Nanobody variants against a Mucilaginibacter thiol-disulfide isomerase/thioredoxin

Target, the thiol-disulfide isomerase/thioredoxin from Mucilaginibacter: MKKTILILCLITLVGVATKAQSTSINSFIADDQGILINSIAPDIVLPGINGYDIDANKSNYKYLLVNFWASWDRASRKQNPYFIKALDKFQSQGFGIMSVSVDSNVDFWQQAIKEDGTSGFLHLIDRDGLKSVYLKEFKVDFIPANFLIDNTGKVIAKNLRKNELYKLLATLLPDH

Starting nanobody (both chains numbered sequentially): EVQLVESGGGLVQAGGSLRLSCVASGIKISRHYMAWYRQPPGNERDWVATIASGFTEYADSVKGRFTVSRDNAKNTLYLQMNSLEPEDTATYYCWDFQSDIWGQGTLVTVSS

Backbone model:
Amino acid sequence: MKKTILILCLITLVGVATKAQSTSINSFIADDQGILINSIAPDIVLPGINGYDIDANKSNYKYLLVNFWASWDRASRKQNPYFIKALDKFQSQGFGIMSVSVDSNVDFWQQAIKEDGTSGFLHLIDRDGLKSVYLKEFKVDFIPANFLIDNTGKVIAKNLRKNELYKLLATLLPDH
Amino acid sequence: EVQLVESGGGLVQAGGSLRLSCVASGIKISRHYMAWYRQPPGNERDWVATIASGFTEYADSVKGRFTVSRDNAKNTLYLQMNSLEPEDTATYYCWDFQSDIWGQGTLVTVSS
């Protein structure tokens, strides 16, 4: 009865259910770190693989995933197969991935790119590591962290895990 | 054996166009991070253009004139060079990040 009442209270009240559903959705999110949904993402200018600075705010993506990771962080590397799957499906429709590493060692960074098969991503490195100004500007408390950004620079989703990115992109870029 | 082979170089007058090709064998280059470099006579190798999955980037000296592209079915990287200038005279190389393999180069000479 008490458990059933709690479930029914969350489901059956439209006004309260909307608020309770929002609260329940938030309670299932593993983390809510990072800048707020609907805010404008900070610009990033960092060296790419060739050592030249890349200004990511010049890109022509419909949607851009900004991904903060490091070669030494197993959790962030485990996301790469899911990001590759999404890129394979949606890149022709204007989806791109910008991976910002907080590695201090360029060789470990580049070796991880080769090992993970992510050489097709826009790879940037911030050798300031965990002191990166971009971690601070994006309000990232820990890696991995990611932000899905639309073509106006607005954050439309964050901290997508596993197939969540693919599923969201499927709704945003249906069958084109 | 992994190889990259450039072609399409030659002599062209200023203002002209060339298209360079880089045919890969022994690897599949789809979605690879790849780049064009050039080495002017008597000078060091300079970065020209990069292509990866979802982006391209160009050196300031070639922006608006050069276009890098890829045909995955032909396993071939291209560099379309328009509005060529004498300063574009160089040996042009393609490079694949994944394999760390360079082509042997193709000479482009832009006259007066």

All structures and binding changes here were computed, and none was checked by experiment.

Q98Y, in CDR3, came out behind the starting design in the prediction. The glutamine had rested against target K114 and hydrogen bonded to its backbone. With tyrosine the complex could not be placed reliably, so a poor fit of the bulky ring is only a guess.

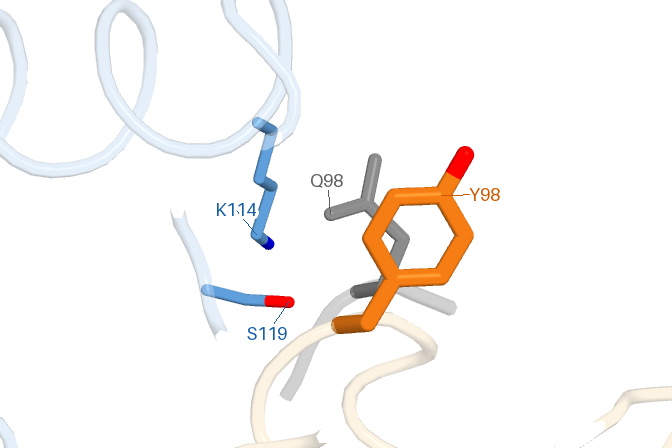
Q98Y near target K114 and S119, with the old side chain in gray, the new one in orange and target residues in blue. These views use one predicted model apiece and draw its polar contacts as dashes; the text follows the consensus of the predictions, so the two can differ.

R31N, in CDR1, was predicted to be neutral. The arginine had lain against target D88 and formed a salt bridge with it. Asparagine gave that up, hydrogen bonded to target Q91 instead, and kept the main-chain hydrogen bond to target G120. The charge pair was apparently replaceable.

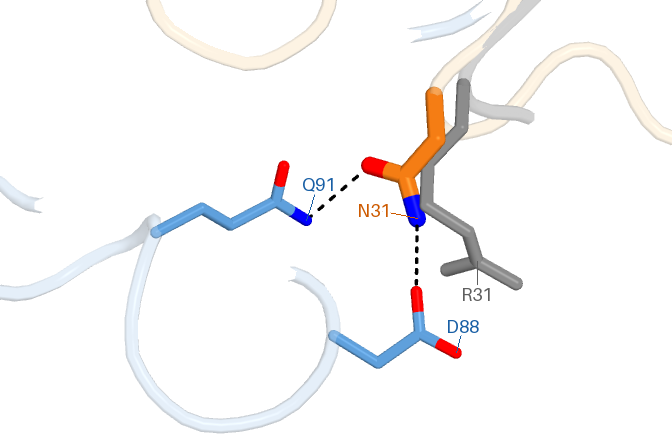
R31N with target D88 and Q91.

With A52N, in CDR2, predicted binding was essentially unchanged. Asparagine touched target G120 as alanine had, and added hydrogen bonds to the target backbone at S119, G120 and F121, while binder Y33 lost its packing against S119. The new bonds may only have repaid the cost of stripping water from the amide.

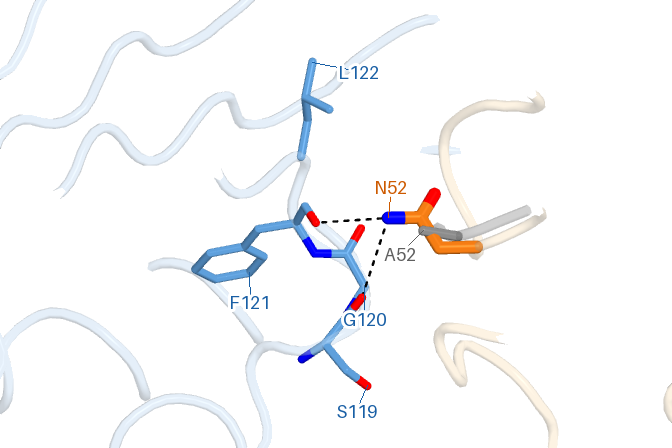
A52N beside target S119, G120, F121 and L122.

E57Q, also in CDR2, came out far ahead in the prediction and became the parent. The glutamate had made no lasting contact, whereas glutamine hydrogen bonded to target N50 and the backbone of target D53. Binder Y33 also gained a backbone hydrogen bond to target S119, and binder S53 settled against target L87. An amide can donate hydrogen bonds where a carboxylate cannot, and removing a negative charge near the target's D53 may have helped too.

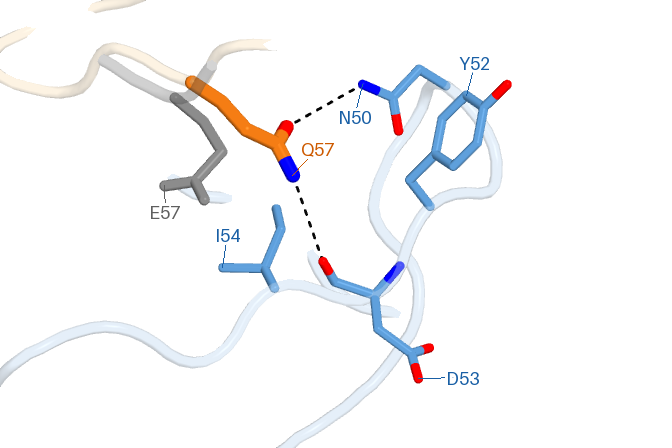
E57Q with target N50, Y52, D53 and I54.

The predicted effect of F55M, in CDR2, was strongly negative. Phenylalanine had covered target I54 and L122, but methionine held only L122. The binder also lost the new Y33 bond and the contact of its A52 with target G120. Bridging both hydrophobic side chains probably helped seat the loop.

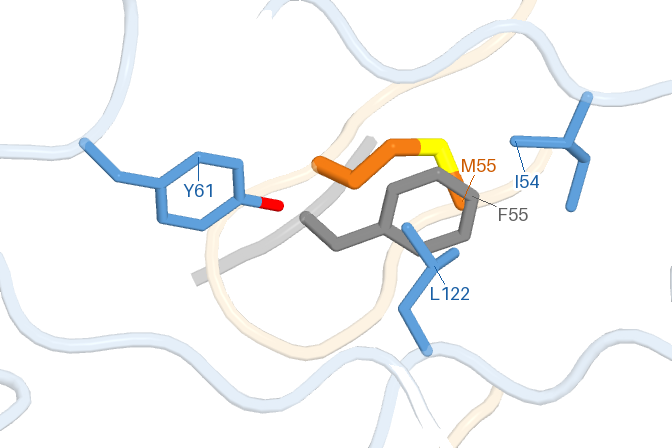
F55M among target I54, Y61 and L122.

F97Y, in CDR3, came out level with the parent in the prediction. Both rings lay against target I49, Q110, I113, K114 and S119, and tyrosine added hydrogen bonding to Q110, including its backbone. The shared ring packing seemed to matter more than the hydroxyl.

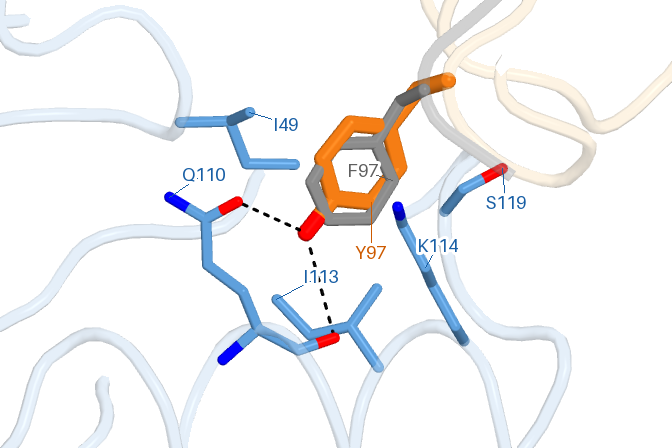
F97Y with target I49, Q110, I113, K114 and S119.

W95M, in CDR3, was predicted to be highly deleterious. The tryptophan had no persistent target contact, and the variant gave no dependable model of the complex, so the contacts do not explain the result. The large ring may support the nanobody's own binding loops.

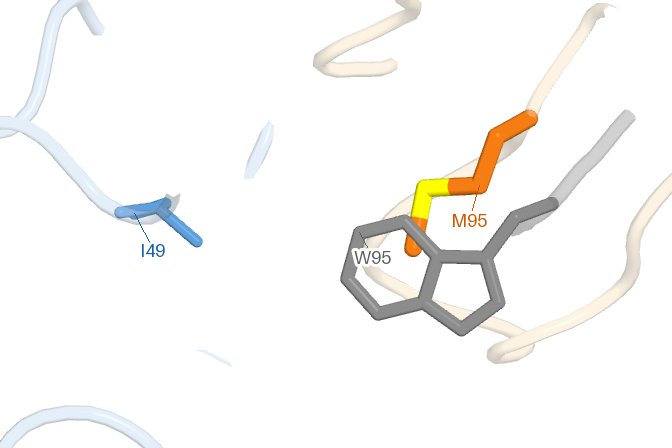
W95M near target I49.

Predicted binding was sharply reduced by H32W, in CDR1. Histidine had only grazed target S119. Tryptophan pressed against it, and neighboring binder Y33 lost its backbone hydrogen bond to that serine. The extra bulk may have disturbed the close approach of CDR1 to the target loop.

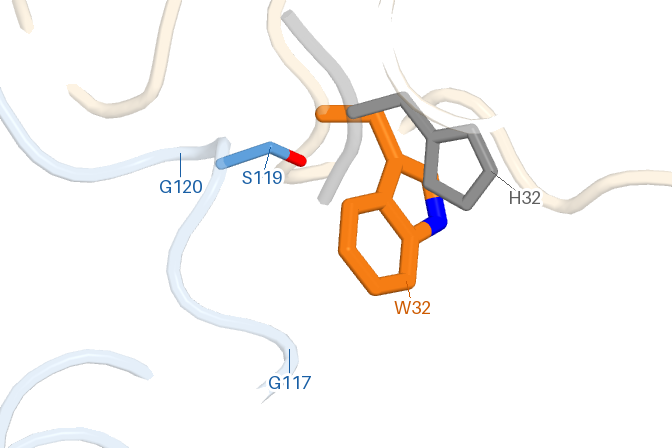
H32W beside target G117, S119 and G120.

Q98E fell far behind the parent in the prediction. Instead of pairing with target K114, glutamate left it and lay against target S119, forming a hydrogen bond there. The binder also lost the Y33 backbone bond to S119, R31 packing on target D88 and S53 packing on target L87. Glutamine's bond to the K114 backbone plausibly needed a donor, which glutamate lacks.

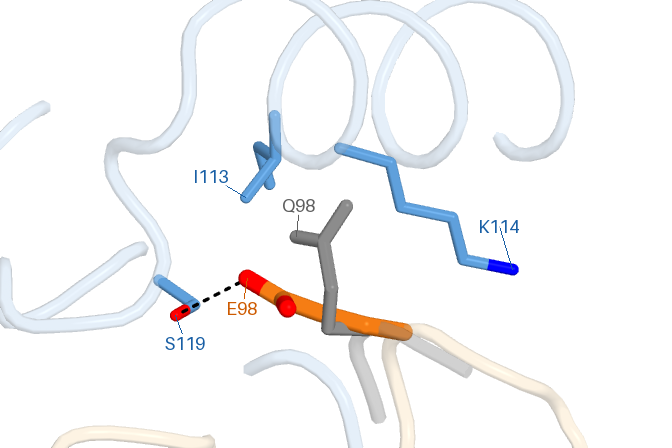
Q98E with target I113, K114 and S119.

For F55I the predicted effect was strongly negative. Isoleucine kept target L122 but traded I54 for target S59 and Y61. Binder A52 came off target G120, and the bond from binder Y33 to target S119 became a purely main-chain one. As with methionine, hydrophobicity without the I54 contact appeared insufficient.

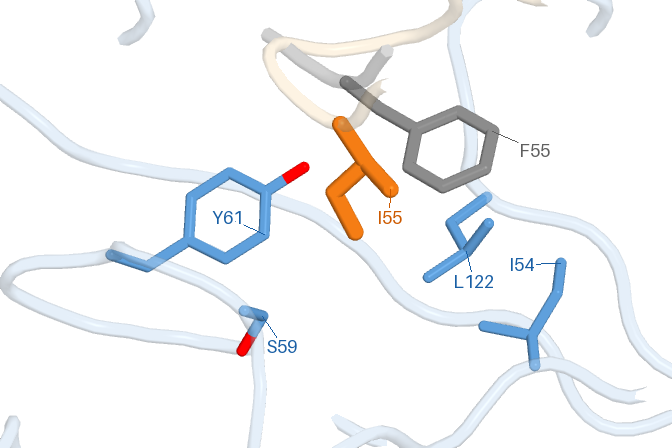
F55I among target I54, S59, Y61 and L122.

A52V improved predicted binding and was carried forward, making A52V/E57Q the parent. Valine sat on target G120 as alanine had, and framework W47 of the binder gained contact with target N50. However, binder Y33 lost its backbone bond to target S119, and binder S53 lost both its L87 packing and its main-chain bond to G120. The contacts give no clear explanation, although valine may have filled the space over the glycine more snugly.

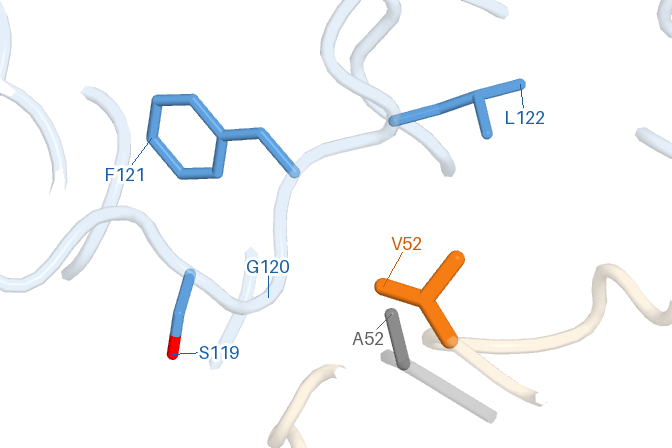
A52V beside target S119, G120, F121 and L122.

F97M was predicted to be deleterious. Methionine retained target I49, Q110 and I113 but not K114. Binder Q98 also stopped packing on K114 and engaged target S119, while binder W95 picked up I49. A broad ring was probably better than a flexible chain at holding CDR3 against the target helix carrying K114.

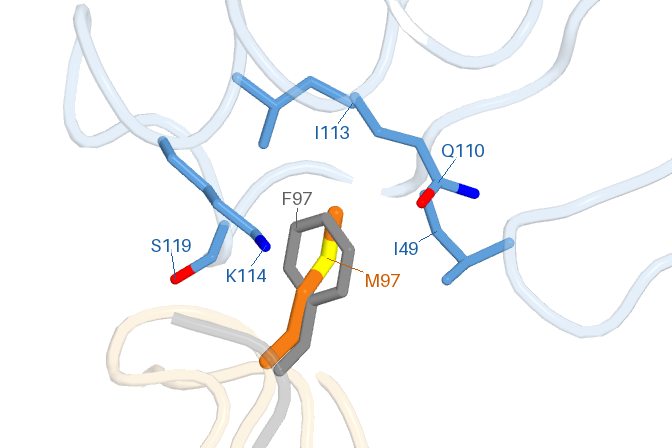
F97M with target I49, Q110, I113, K114 and S119.

Y33R, in CDR1, greatly reduced predicted binding. Tyrosine had rested on target I49, and no trustworthy arrangement of the complex emerged with arginine. A charged group would likely be a poor substitute for a ring on that hydrophobic side chain.

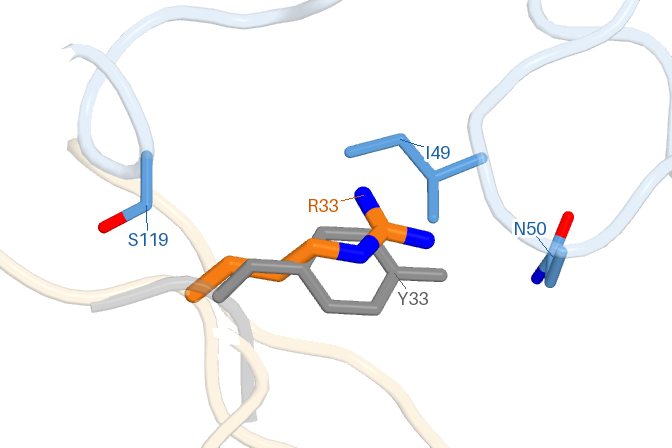
Y33R near target I49, N50 and S119.

F55D came out far behind in the prediction. The parent's ring had spanned target I54 and L122, while the aspartate variant had no well-defined binding mode. A short, charged side chain would be expected to cover these residues poorly and be costly to bury.

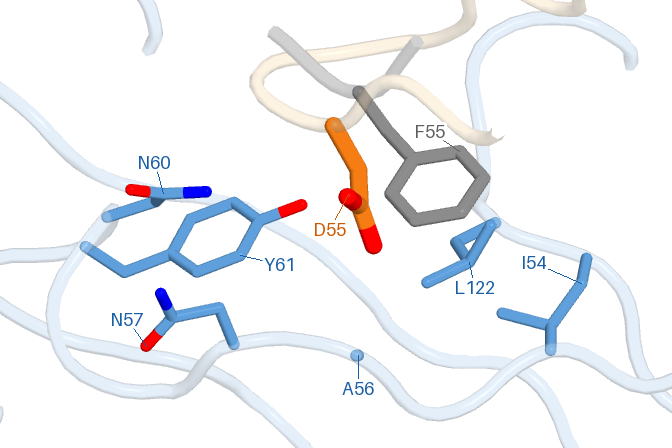
F55D with target I54, A56, N57, N60, Y61 and L122.

F97E was predicted to be strongly deleterious. Glutamate kept target I49 and hydrogen bonded to target S119, but lost the ring's contacts with Q110, I113 and K114. Binder Q98 shifted its packing from K114 to S119, and binder Y33 regained its backbone bond to S119. These gains evidently did not replace the packing along the helix, and the nearby lysine did not rescue the acid.

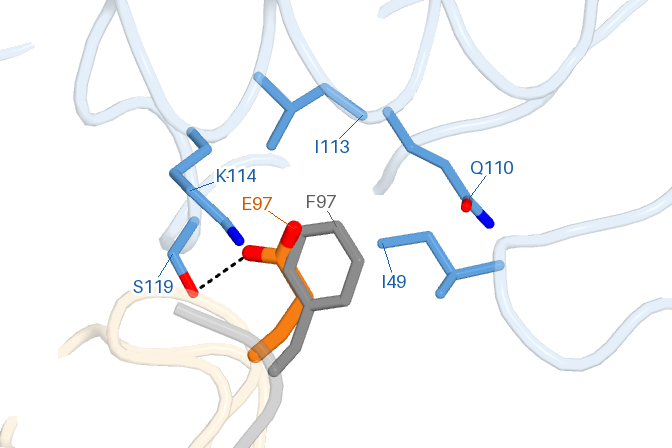
F97E with target I49, Q110, I113, K114 and S119.

S53Q, in CDR2, came out ahead in the prediction and joined the parent. Serine had by then only brushed target L87, Q91 and G120. Glutamine lay against target L87, G96 and I97 and hydrogen bonded to the I97 backbone, while binder F97 regained contact with target S119. The longer side chain probably helped by reaching a strand that serine could not.

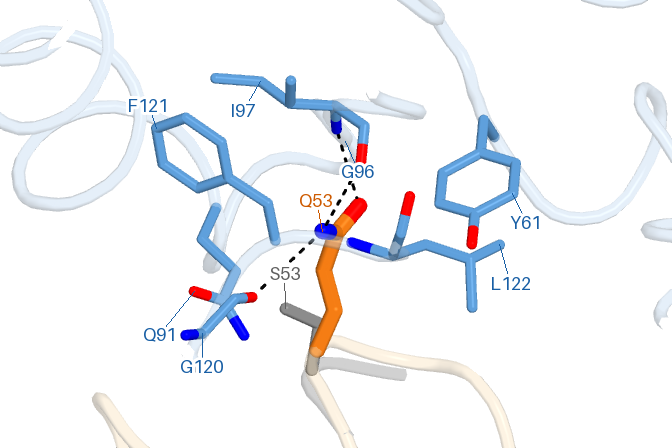
S53Q among target Y61, Q91, G96, I97, G120, F121 and L122.

F55L left predicted binding about the same, and the parent kept phenylalanine. Leucine contacted both target I54 and L122, just as the ring had. Elsewhere, binder Q98 took over contact with target S119 from binder F97. Although the parent had changed since the methionine and isoleucine variants, the pattern suggested that reaching both residues mattered more than aromaticity.

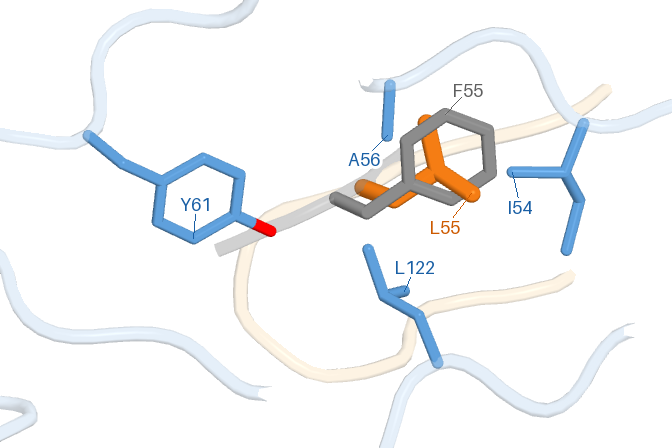
F55L with target I54, A56, Y61 and L122.

The predicted effect of R31G was negative. Glycine lost the salt bridge to target D88 and the main-chain bond to target G120, only skimming Q91, S119 and G120. Binder Y33 gained a bond to the target N50 backbone, but it and binder F97 lost packing on S119, and binder Q53 lost packing on target I97. Asparagine had been tolerated earlier without the salt bridge, so the likelier cause was a looser CDR1 backbone and the lost G120 bond.

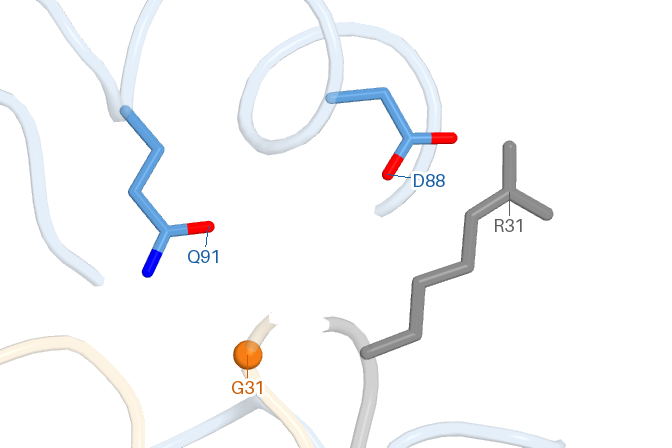
R31G with target D88 and Q91.

The best design overall was A52V/S53Q/E57Q, which had a confidently modelled interface and came out far ahead of the start in the prediction.

Final nanobody: EVQLVESGGGLVQAGGSLRLSCVASGIKISRHYMAWYRQPPGNERDWVATIVQGFTQYADSVKGRFTVSRDNAKNTLYLQMNSLEPEDTATYYCWDFQSDIWGQGTLVTVSS

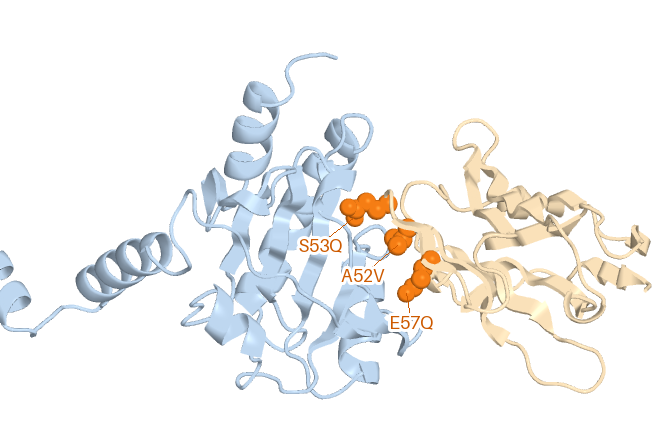
The final complex, with the target in pale blue, the binder in pale orange and the side chains changed from the start as orange spheres.

For this target, the predictions favor hydrophobic cover at the main packing sites. Binder position 97 needs a ring, phenylalanine or tyrosine, across target I49 and the Q110/I113/K114 helix face. Binder position 55 needs phenylalanine or leucine spanning target I54 and L122, and binder Y33 is best kept on target I49. Valine is favored at binder position 52, over target G120.

Around these sites, the predictions favor neutral glutamines that bond to the target's backbone: binder Q53 to I97, Q57 to D53 (with a further bond to N50), and Q98 to K114. Binder position 31 can be arginine or asparagine, both of which kept the main-chain bond to target G120. They argue against acids at binder positions 55, 57, 97 and 98, arginine at 33, glycine at 31, bulkier rings at 32 and 98, and methionine at 55, 95 or 97. Extra hydrogen bonds alone did not guarantee a predicted gain, and binder W95 was worth keeping despite having little direct contact with the target.